Student: Which surface of the target does this minibinder cover?

Tutor: The target is a GIY-YIG nuclease family protein from an unclassified Richelia. The binder's first and third helices cover one of its helices, a neighbouring strand and the N-terminal loop. Every structure and outcome here is predicted by computation, with no measurement of binding behind it.

Student: Here is the target: MNYYNIDPLELPSLPLTERSQLPRQPCVYFVLTDKSVLYIGRTVNLRDRWLGHHRWEQLKELNESVRVAWFECSEHHLLIEIETALINHFEPLLNGSELPFKKPRTTVTFEPEDYEELQRWAEEEFRSVPQLILAIVKRALIERRERKQREDNQ

And the starting binder: DDDDEDRDEQERKRRLVQRLLRLFRRQFGDEPDDEPRDLMLSLAKSASKDEIVLAFFAFLRRRARARRRR

Here is the predicted structure of the unmutated complex.
């Protein structure tokens, strides 16, 4: 559920396998699965960007269908403002880090009431539950690293 | 001096709104309704740039959905 009434799937989009058909135009673009926004970027030429982009080898290994959605805009400074706002809003996992080629997986179980709260929270932030959990864990890891660094400097 | 910086920031946000409204016109080929335009201009007075951009995409989505229902 999109509480901000923003759904990138309502923008023009193509499957990643059809990236040779992307427009040769300046855009802000989204890399999407059915469940989440993986990456947001800007480019002066969307087709050229995606024909030569090395991350496609990593994305091709996903079991999920990946789409590229885009919003055309020829004004460079406006592209920057749009990209920034969208990244801050969606917090896509790939914008802040490089994903490992093979990602480790683990299974966690929750009490039912906790899982229901996670579902509501994920909907509020336009994320899947796994995406939300990963974001929470990443913040906790950053805080832990910062705390240890302060202790080492004491 | 602080008043000058506040006025400059308000002017930057107003310019952002006007650029976004131009993109709206290109996307739909017509003028935005008075309500979305007035809301966007009101946001420039109090909202952050991020909030202004998000409101713009919310209006784009609503307009696209309205066109599909016709």
């Amino acid at each position: 559920m999109n509480y901000y009434n923003i759904d990138p799937l309502e923008l023009p989009s193509l499957p990643l396998t059809e990236r040779s058909q992307l427009p040769r135009q300046p855009c802000v673009y989204f890399v999407l699965t059915d469940k989440s926004v993986l990456y947001i970027g800007r480019t002066v030429n969307l087709r050229d960007r995606w024909l030569g982009h090395h991350r496609w080898e990593q994305l091709k290994e996903l079991n999920e269908s990946v789409r590229v959605a885009w919003f055309e805009c020829s004004e460079h400074h406006l592209l920057i403002e749009i990209e920034t706002a969208l990244i801050n809003h969606f917090e896509p996992l790939l914008n802040g880090s490089e994903l490992p080629f093979k990602k480790p997986r683990t299974t966690v179980t929750f009490e039912p009431e906790d899982y229901e709260e996670l579902q509501r929270w994920a909907e509020e932030e336009f994320r899947s539950v796994p995406q939300l959990i990963l974001a929470i864990v990443k913040r906790a890891l950053i805080e832990r690293r910062e705390r240890k660094q302060r202790e080492d400097n004491q | 001096d602080d008043d000058d910086e506040d006025r400059d920031e308000q002017e930057r946000k107003r310019r952002l709104v006007q650029r976004l409204l131009r993109l709206f016109r290109r996307q739909f080929g017509d003028e935005p309704d008075d309500e979305p335009r007035d809301l966007m201009l009101s946001l420039a007075k109090s909202a952050s740039k991020d909030e202004i951009v998000l409101a713009f995409f919310a209006f784009l989505r609503r307009r696209a959905r309205a066109r599909r229902r016709r």

What do R22E in the first helix and D50N in the third do?

Tutor: Predicted affinity falls. Binder Arg22 forms a salt bridge with target Glu75, which glutamate cannot make. Binder Asn50 still touches target Ala85 but lacks aspartate's hydrogen bond to Asn88. Either loss could matter. The starting binder remains the parent sequence, which only an improved variant replaces.

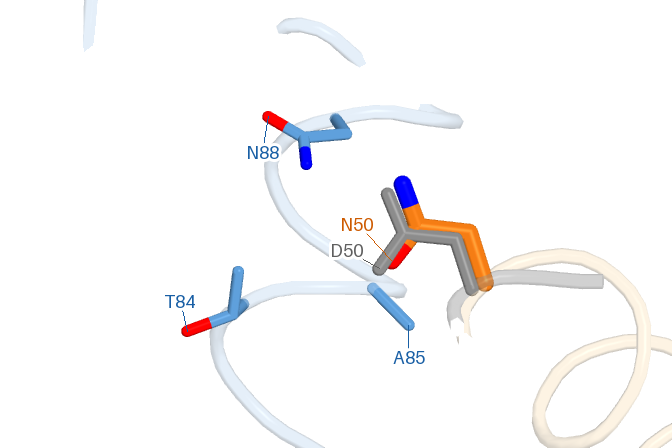
D50N near target Ala85 and Asn88, with the old side chain gray, the new one orange and target residues blue. Each close-up shows one of several predicted models, with close polar atoms joined by dashes; a bond that most other predictions lack is treated as absent in the text.

Student: What about F57E with R61W, both in the third helix?

Tutor: This is a far poorer predicted binder, with no reliable placement on the target. Binder Phe57 normally sits among target Ile6, Phe71, Ile82 and Leu86, where a charge is probably costly. Tryptophan also cannot reproduce binder Arg61's salt bridge to target Glu10.

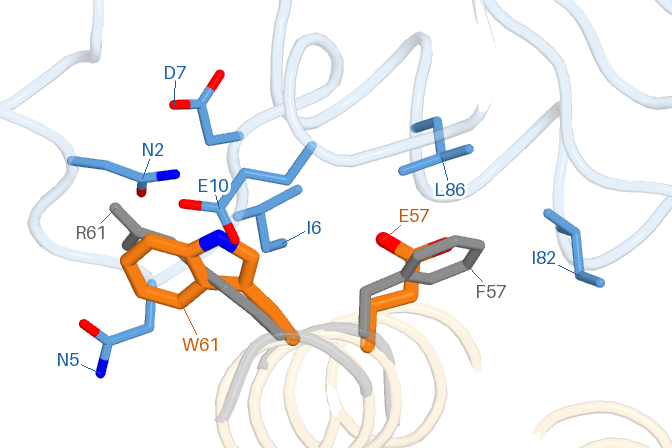
F57E and R61W overlaid on the parent's pose, near target Ile6, Glu10, Ile82 and Leu86.

Student: And R61Q alone?

Tutor: Predicted affinity rises. Binder Gln61 gives up that salt bridge but hydrogen-bonds to the backbone of target Asn5 and Asp7, suggesting that a neutral amide suits this loop. R61Q enters the parent sequence.

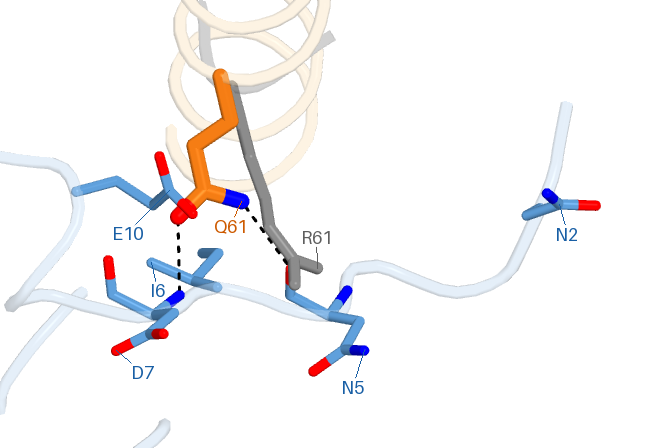
R61Q beside target Asn5, Ile6, Asp7 and Glu10.

Student: What does D4N do, near the binder's N-terminus?

Tutor: Predicted affinity is essentially unchanged. Neither side chain makes lasting contact with the target.

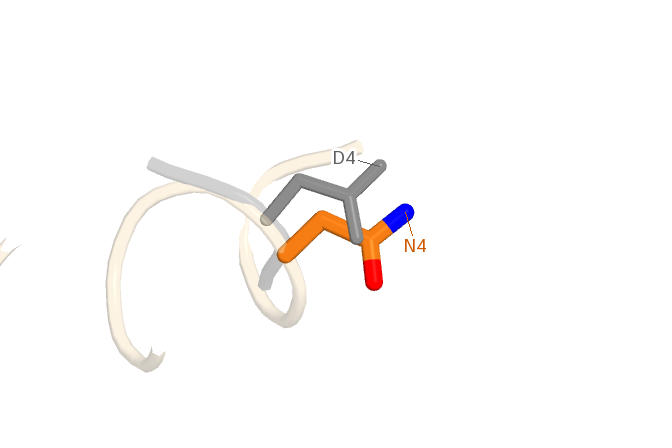
D4N, with no target residue near enough to draw.

Student: How does D50M fare?

Tutor: It is a comparable predicted binder. Methionine loses the hydrogen bond to target Asn88 but rests against Ala85, Asn88 and His89, perhaps an even exchange.

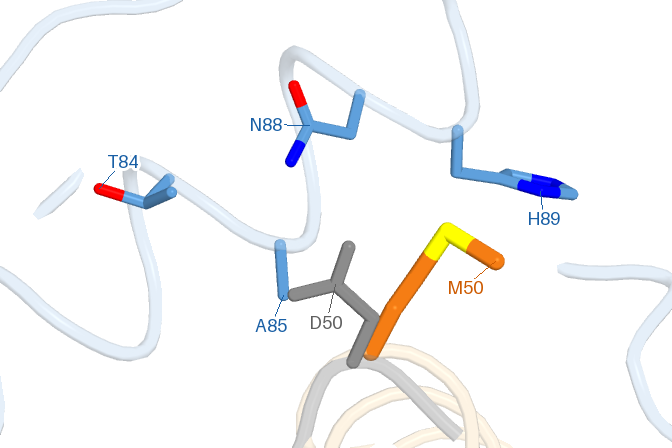
D50M beside target Ala85, Asn88 and His89.

Student: What about R19S, in the first helix, with F57L?

Tutor: The pair makes a better predicted binder, and both are kept. Binder Ser19 touches target Leu78, as arginine does. Binder Leu57 retains target Ile6, Phe71 and Leu86 but loses Ile82, while binder Leu54 gains target Ala85. Leucine may let the helix settle differently, though neither substitution is tested alone.

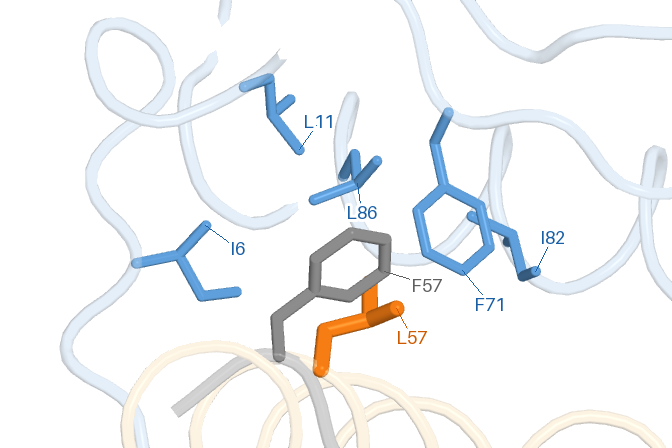
F57L among target Ile6, Phe71, Ile82 and Leu86.

Student: And L54D, a helical turn away from position 57?

Tutor: Predicted affinity falls sharply, and the binder's placement becomes uncertain. Binder Leu54 lies against target Tyr4, Ile6, Ala85 and His89. A short, charged aspartate probably forfeits that packing and is costly to take out of water.

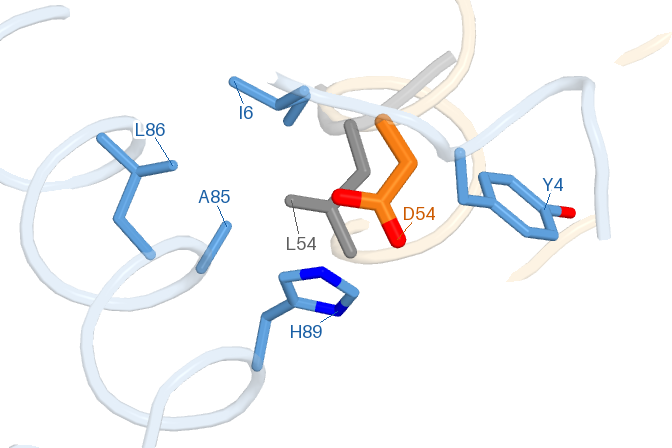
L54D overlaid on the parent's pose, near target Tyr4, Ile6, Ala85 and His89.

Student: What about A58V with L60F, further along that helix?

Tutor: Predicted affinity stays level. Binder residue 58 trades target Tyr4 for Tyr3 and Ile6, and residue 60 stays on target Phe71. Some packing elsewhere disappears, so the added bulk seems tolerated without net benefit.

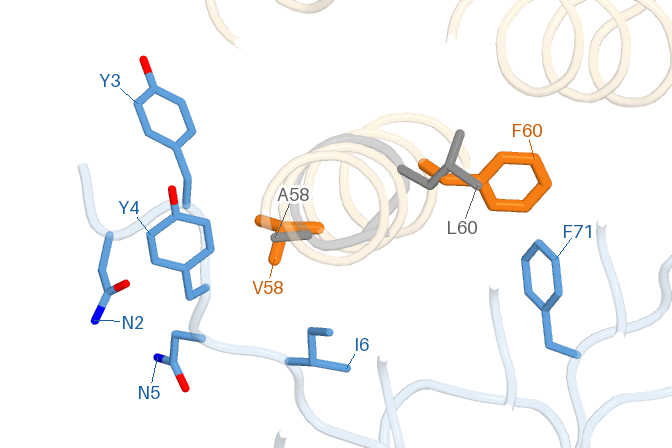
A58V and L60F near target Tyr3, Tyr4, Ile6 and Phe71.

Student: And nearby A55F?

Tutor: There is little change in predicted affinity. Alanine touches target Tyr4, and phenylalanine reaches Tyr3 as well, but extra contact need not bring an advantage.

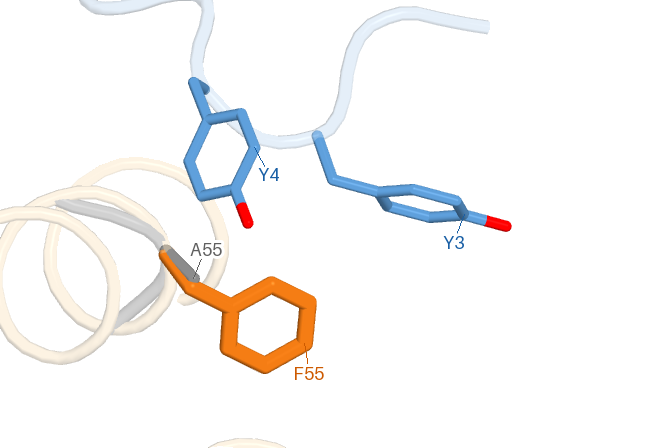
A55F beside target Tyr3 and Tyr4.

Student: What happens with R26K, in the first helix, plus L57V?

Tutor: The variant is a much poorer predicted binder. Binder Lys26 hydrogen-bonds to target Ser74 in place of arginine's salt bridge with Glu75. Binder Val57 no longer reaches target Leu86 and may underfill the pocket. Both could contribute.

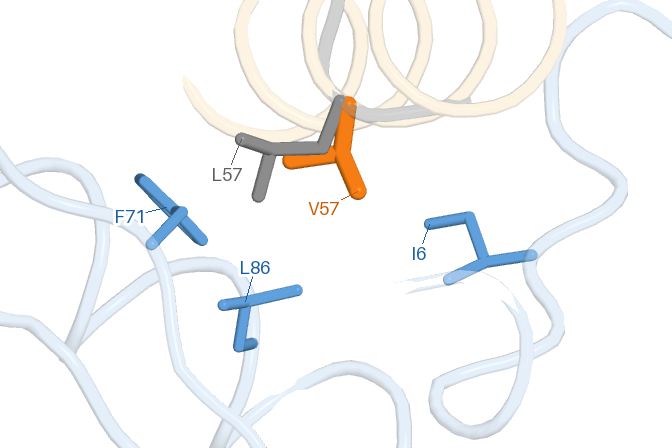
L57V near target Ile6, Phe71 and Leu86, with the parent overlaid on the new pose.

Student: And A58S with R62E, in the third helix?

Tutor: Predicted affinity holds steady. Binder Ser58 exchanges packing against target Tyr4 for a hydrogen bond to Tyr3's backbone. Binder Arg62 only grazes target Asn2 and Tyr3, so probably little is lost when glutamate lets go.

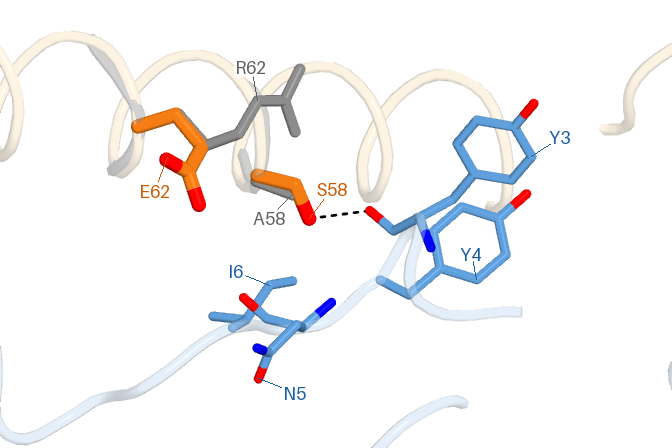
A58S and R62E near target Tyr3 and Tyr4, with the parent overlaid on the new pose.

Student: What about E51L with L57W, in the same helix?

Tutor: Predicted affinity falls steeply. Binder residue 51 loses target Tyr4, while Trp57 adds target Leu11, Phe30 and Ile82 to leucine's contacts. The contacts alone do not explain such a drop, though the large ring may crowd the pocket.

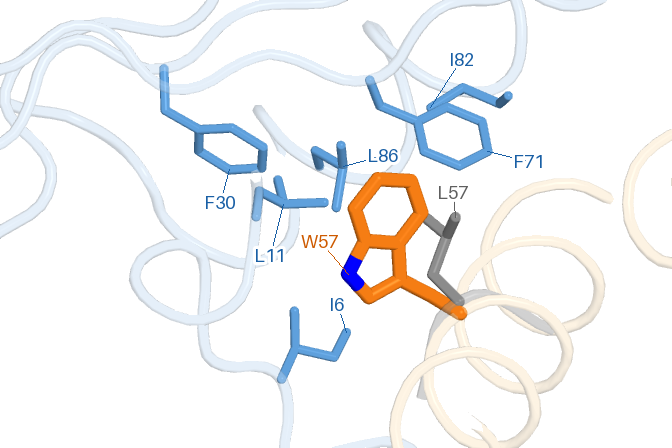
L57W near target Leu11, Phe30, Phe71 and Ile82, with the parent overlaid on the new pose.

Student: And L23D in the first helix, with R68K near the C-terminus?

Tutor: That gives a poorer predicted binder. Binder Leu23 contacts target Phe71 and Leu78, whereas aspartate keeps only Leu78, and binder Leu60 also loses Phe71. This nonpolar loss plausibly matters more than losing binder Arg68's faint contact with target Glu10.

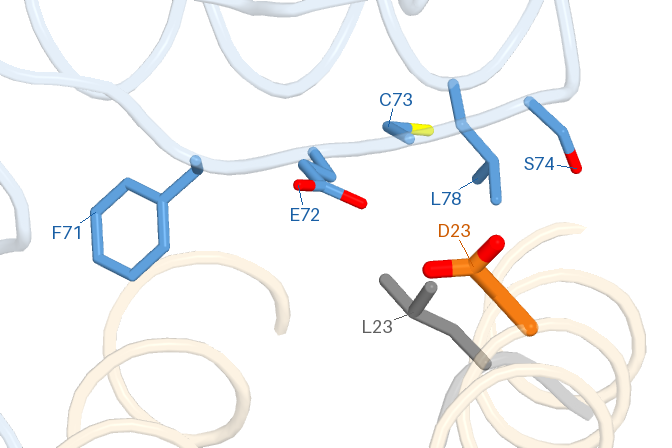
L23D beside target Phe71 and Leu78.

Student: How do E51G and L54E fare?

Tutor: Predicted affinity falls a long way. Binder Glu54 hydrogen-bonds to target His89 and still touches Ile6, but loses Tyr4 and Ala85. A hydrogen bond may not repay putting charge here. Binder Gly51 also loses target Tyr4 and could loosen the helix.

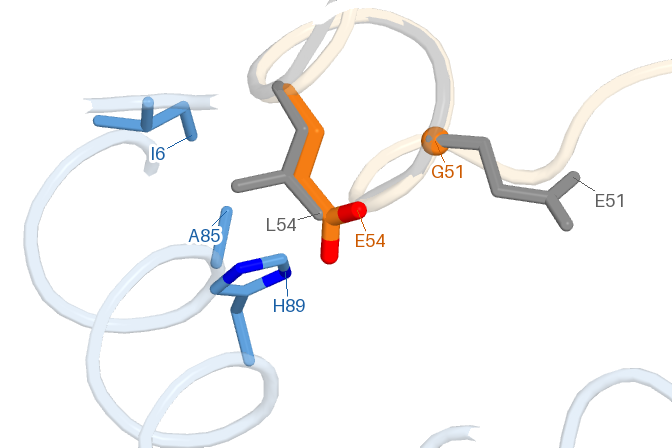
L54E and E51G near target Ile6, Ala85 and His89, with the parent overlaid on the new pose.

Student: What about V53Y with R65Y, both in the third helix?

Tutor: This is a far poorer predicted binder, without a dependable bound structure. Binder Val53 fits against target Ile82 and Ala85, where tyrosine may be too large. Replacing binder Arg65 also removes the charge that pairs with target Glu10.

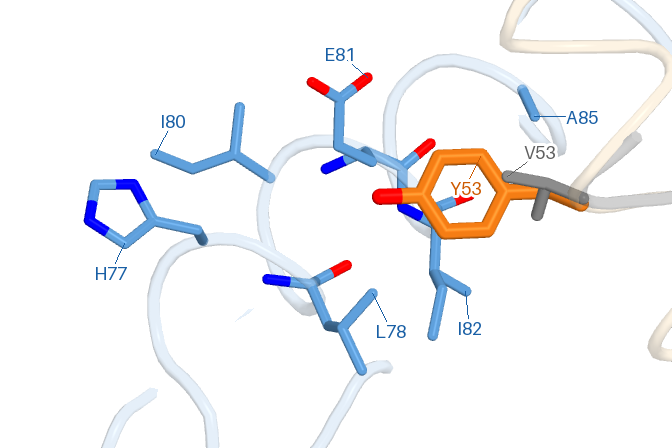
V53Y overlaid on the parent's pose, near target Glu81, Ile82 and Ala85.

Student: And L23I with A55H?

Tutor: Predicted affinity falls. Binder Ile23 keeps target Leu78 but trades Phe71 for Glu75, and binder Leu57 loses target Ile6. Binder His55 stays on target Tyr4. Both replacements of binder Leu23 lose Phe71, which suggests that contact is useful.

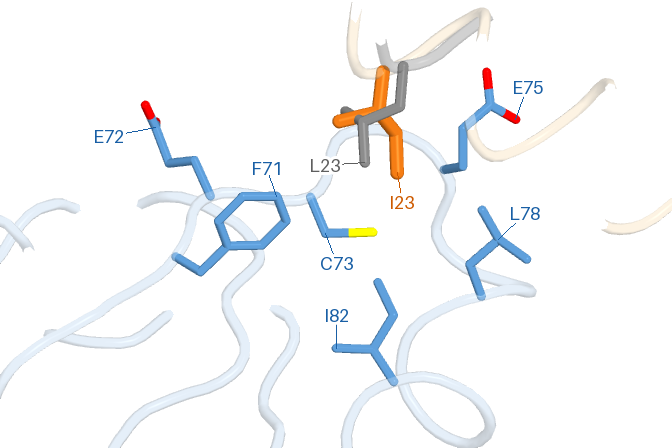
L23I near target Phe71, Glu75 and Leu78.

Student: What do L20W and R26N do in the first helix?

Tutor: They make a much poorer predicted binder. Binder Trp20 only brushes target Leu78, against which leucine packs. Binder Asn26, short and neutral, hardly reaches target Ser74 and Glu75, and the salt bridge is gone. Either change may weaken this helix's hold.

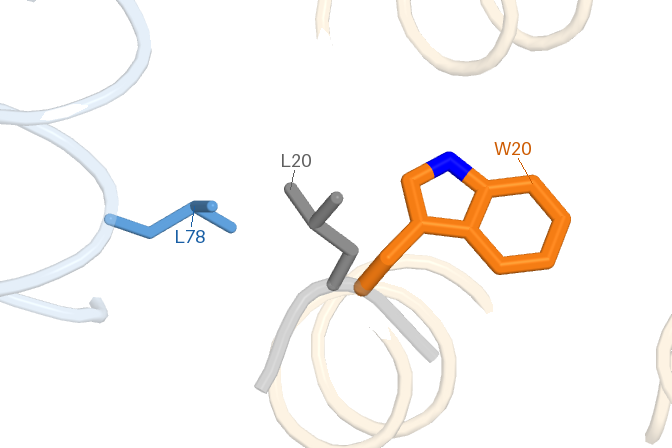
L20W beside target Leu78, with the parent overlaid on the new pose.

Student: And L54Q with R68A?

Tutor: Predicted affinity falls heavily. Of leucine's partners, binder Gln54 keeps only target His89. Since binder Arg68 has little contact to lose, position 54 is the likelier cause, implying that even uncharged polar groups suit it poorly.

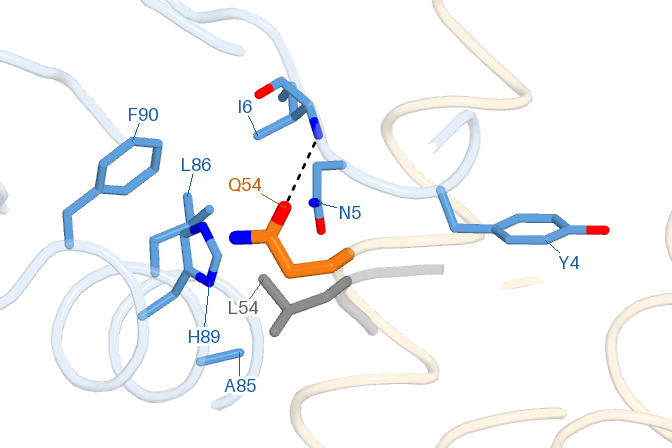
L54Q near target Tyr4, Ile6, Ala85 and His89.

Student: What about K49R, early in the third helix, with L54I?

Tutor: Predicted affinity rises, and both join the parent sequence. Binder Arg49 preserves lysine's salt bridge to target Glu81. Binder Ile54 keeps leucine's partners and adds target Leu86, while binder Glu51 gains target Ile142. Isoleucine may fit more snugly, but the two effects cannot be separated.

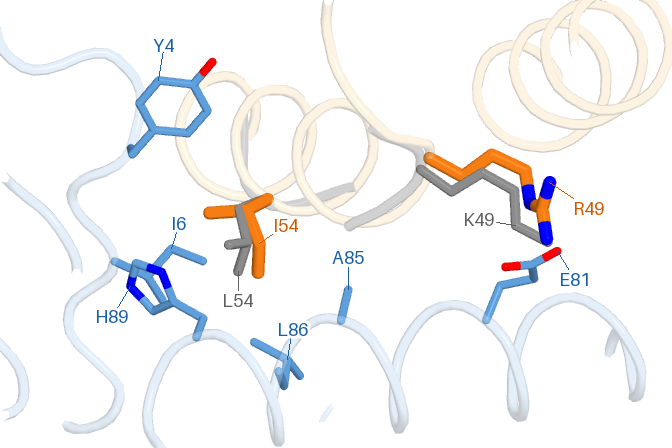
L54I and K49R near target Ile6, Glu81, Leu86 and His89, with the parent overlaid on the new pose.

Student: Which design is best overall?

Tutor: The one carrying R19S, K49R, L54I, F57L and R61Q, a far better predicted binder than the start, with a confidently modelled interface: DDDDEDRDEQERKRRLVQSLLRLFRRQFGDEPDDEPRDLMLSLAKSASRDEIVIAFLAFLQRRARARRRR

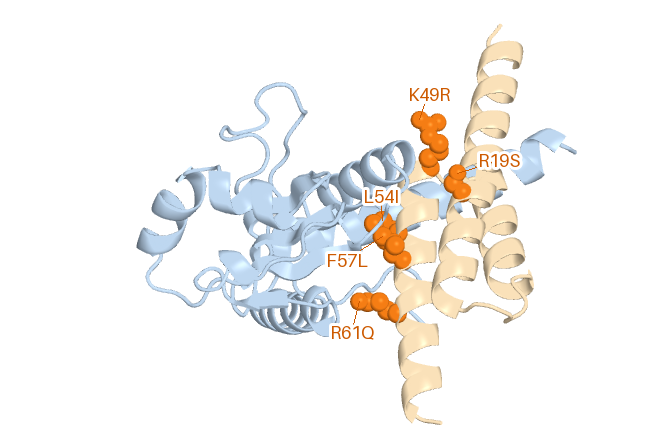
The final complex, with the target pale blue, the binder pale orange and substituted side chains as orange spheres.

Student: So what does this target want from a binder?

Tutor: The predictions favor a core of moderately sized aliphatic side chains. Binder Val53, Ile54 and Leu57 cover target Ile6, Phe71, Ile82, Ala85 and Leu86, while binder Leu20, Leu23 and Leu60 extend the packing across target Leu78 and Phe71.

Around that core, they favor positive charges facing glutamates: binder Arg22 and Arg26 with target Glu75, binder Arg49 with target Glu81, and binder Arg65 with target Glu10. At binder position 61 they prefer glutamine, hydrogen-bonded to the target loop's backbone.

They argue against polar side chains at binder positions 23, 54 and 57, large rings at 20 and 53, valine or tryptophan at 57, and losing the bridges to target Glu75, though most of that evidence comes from paired substitutions. Extra bulk at binder positions 50, 55, 58 and 60 brings no predicted gain.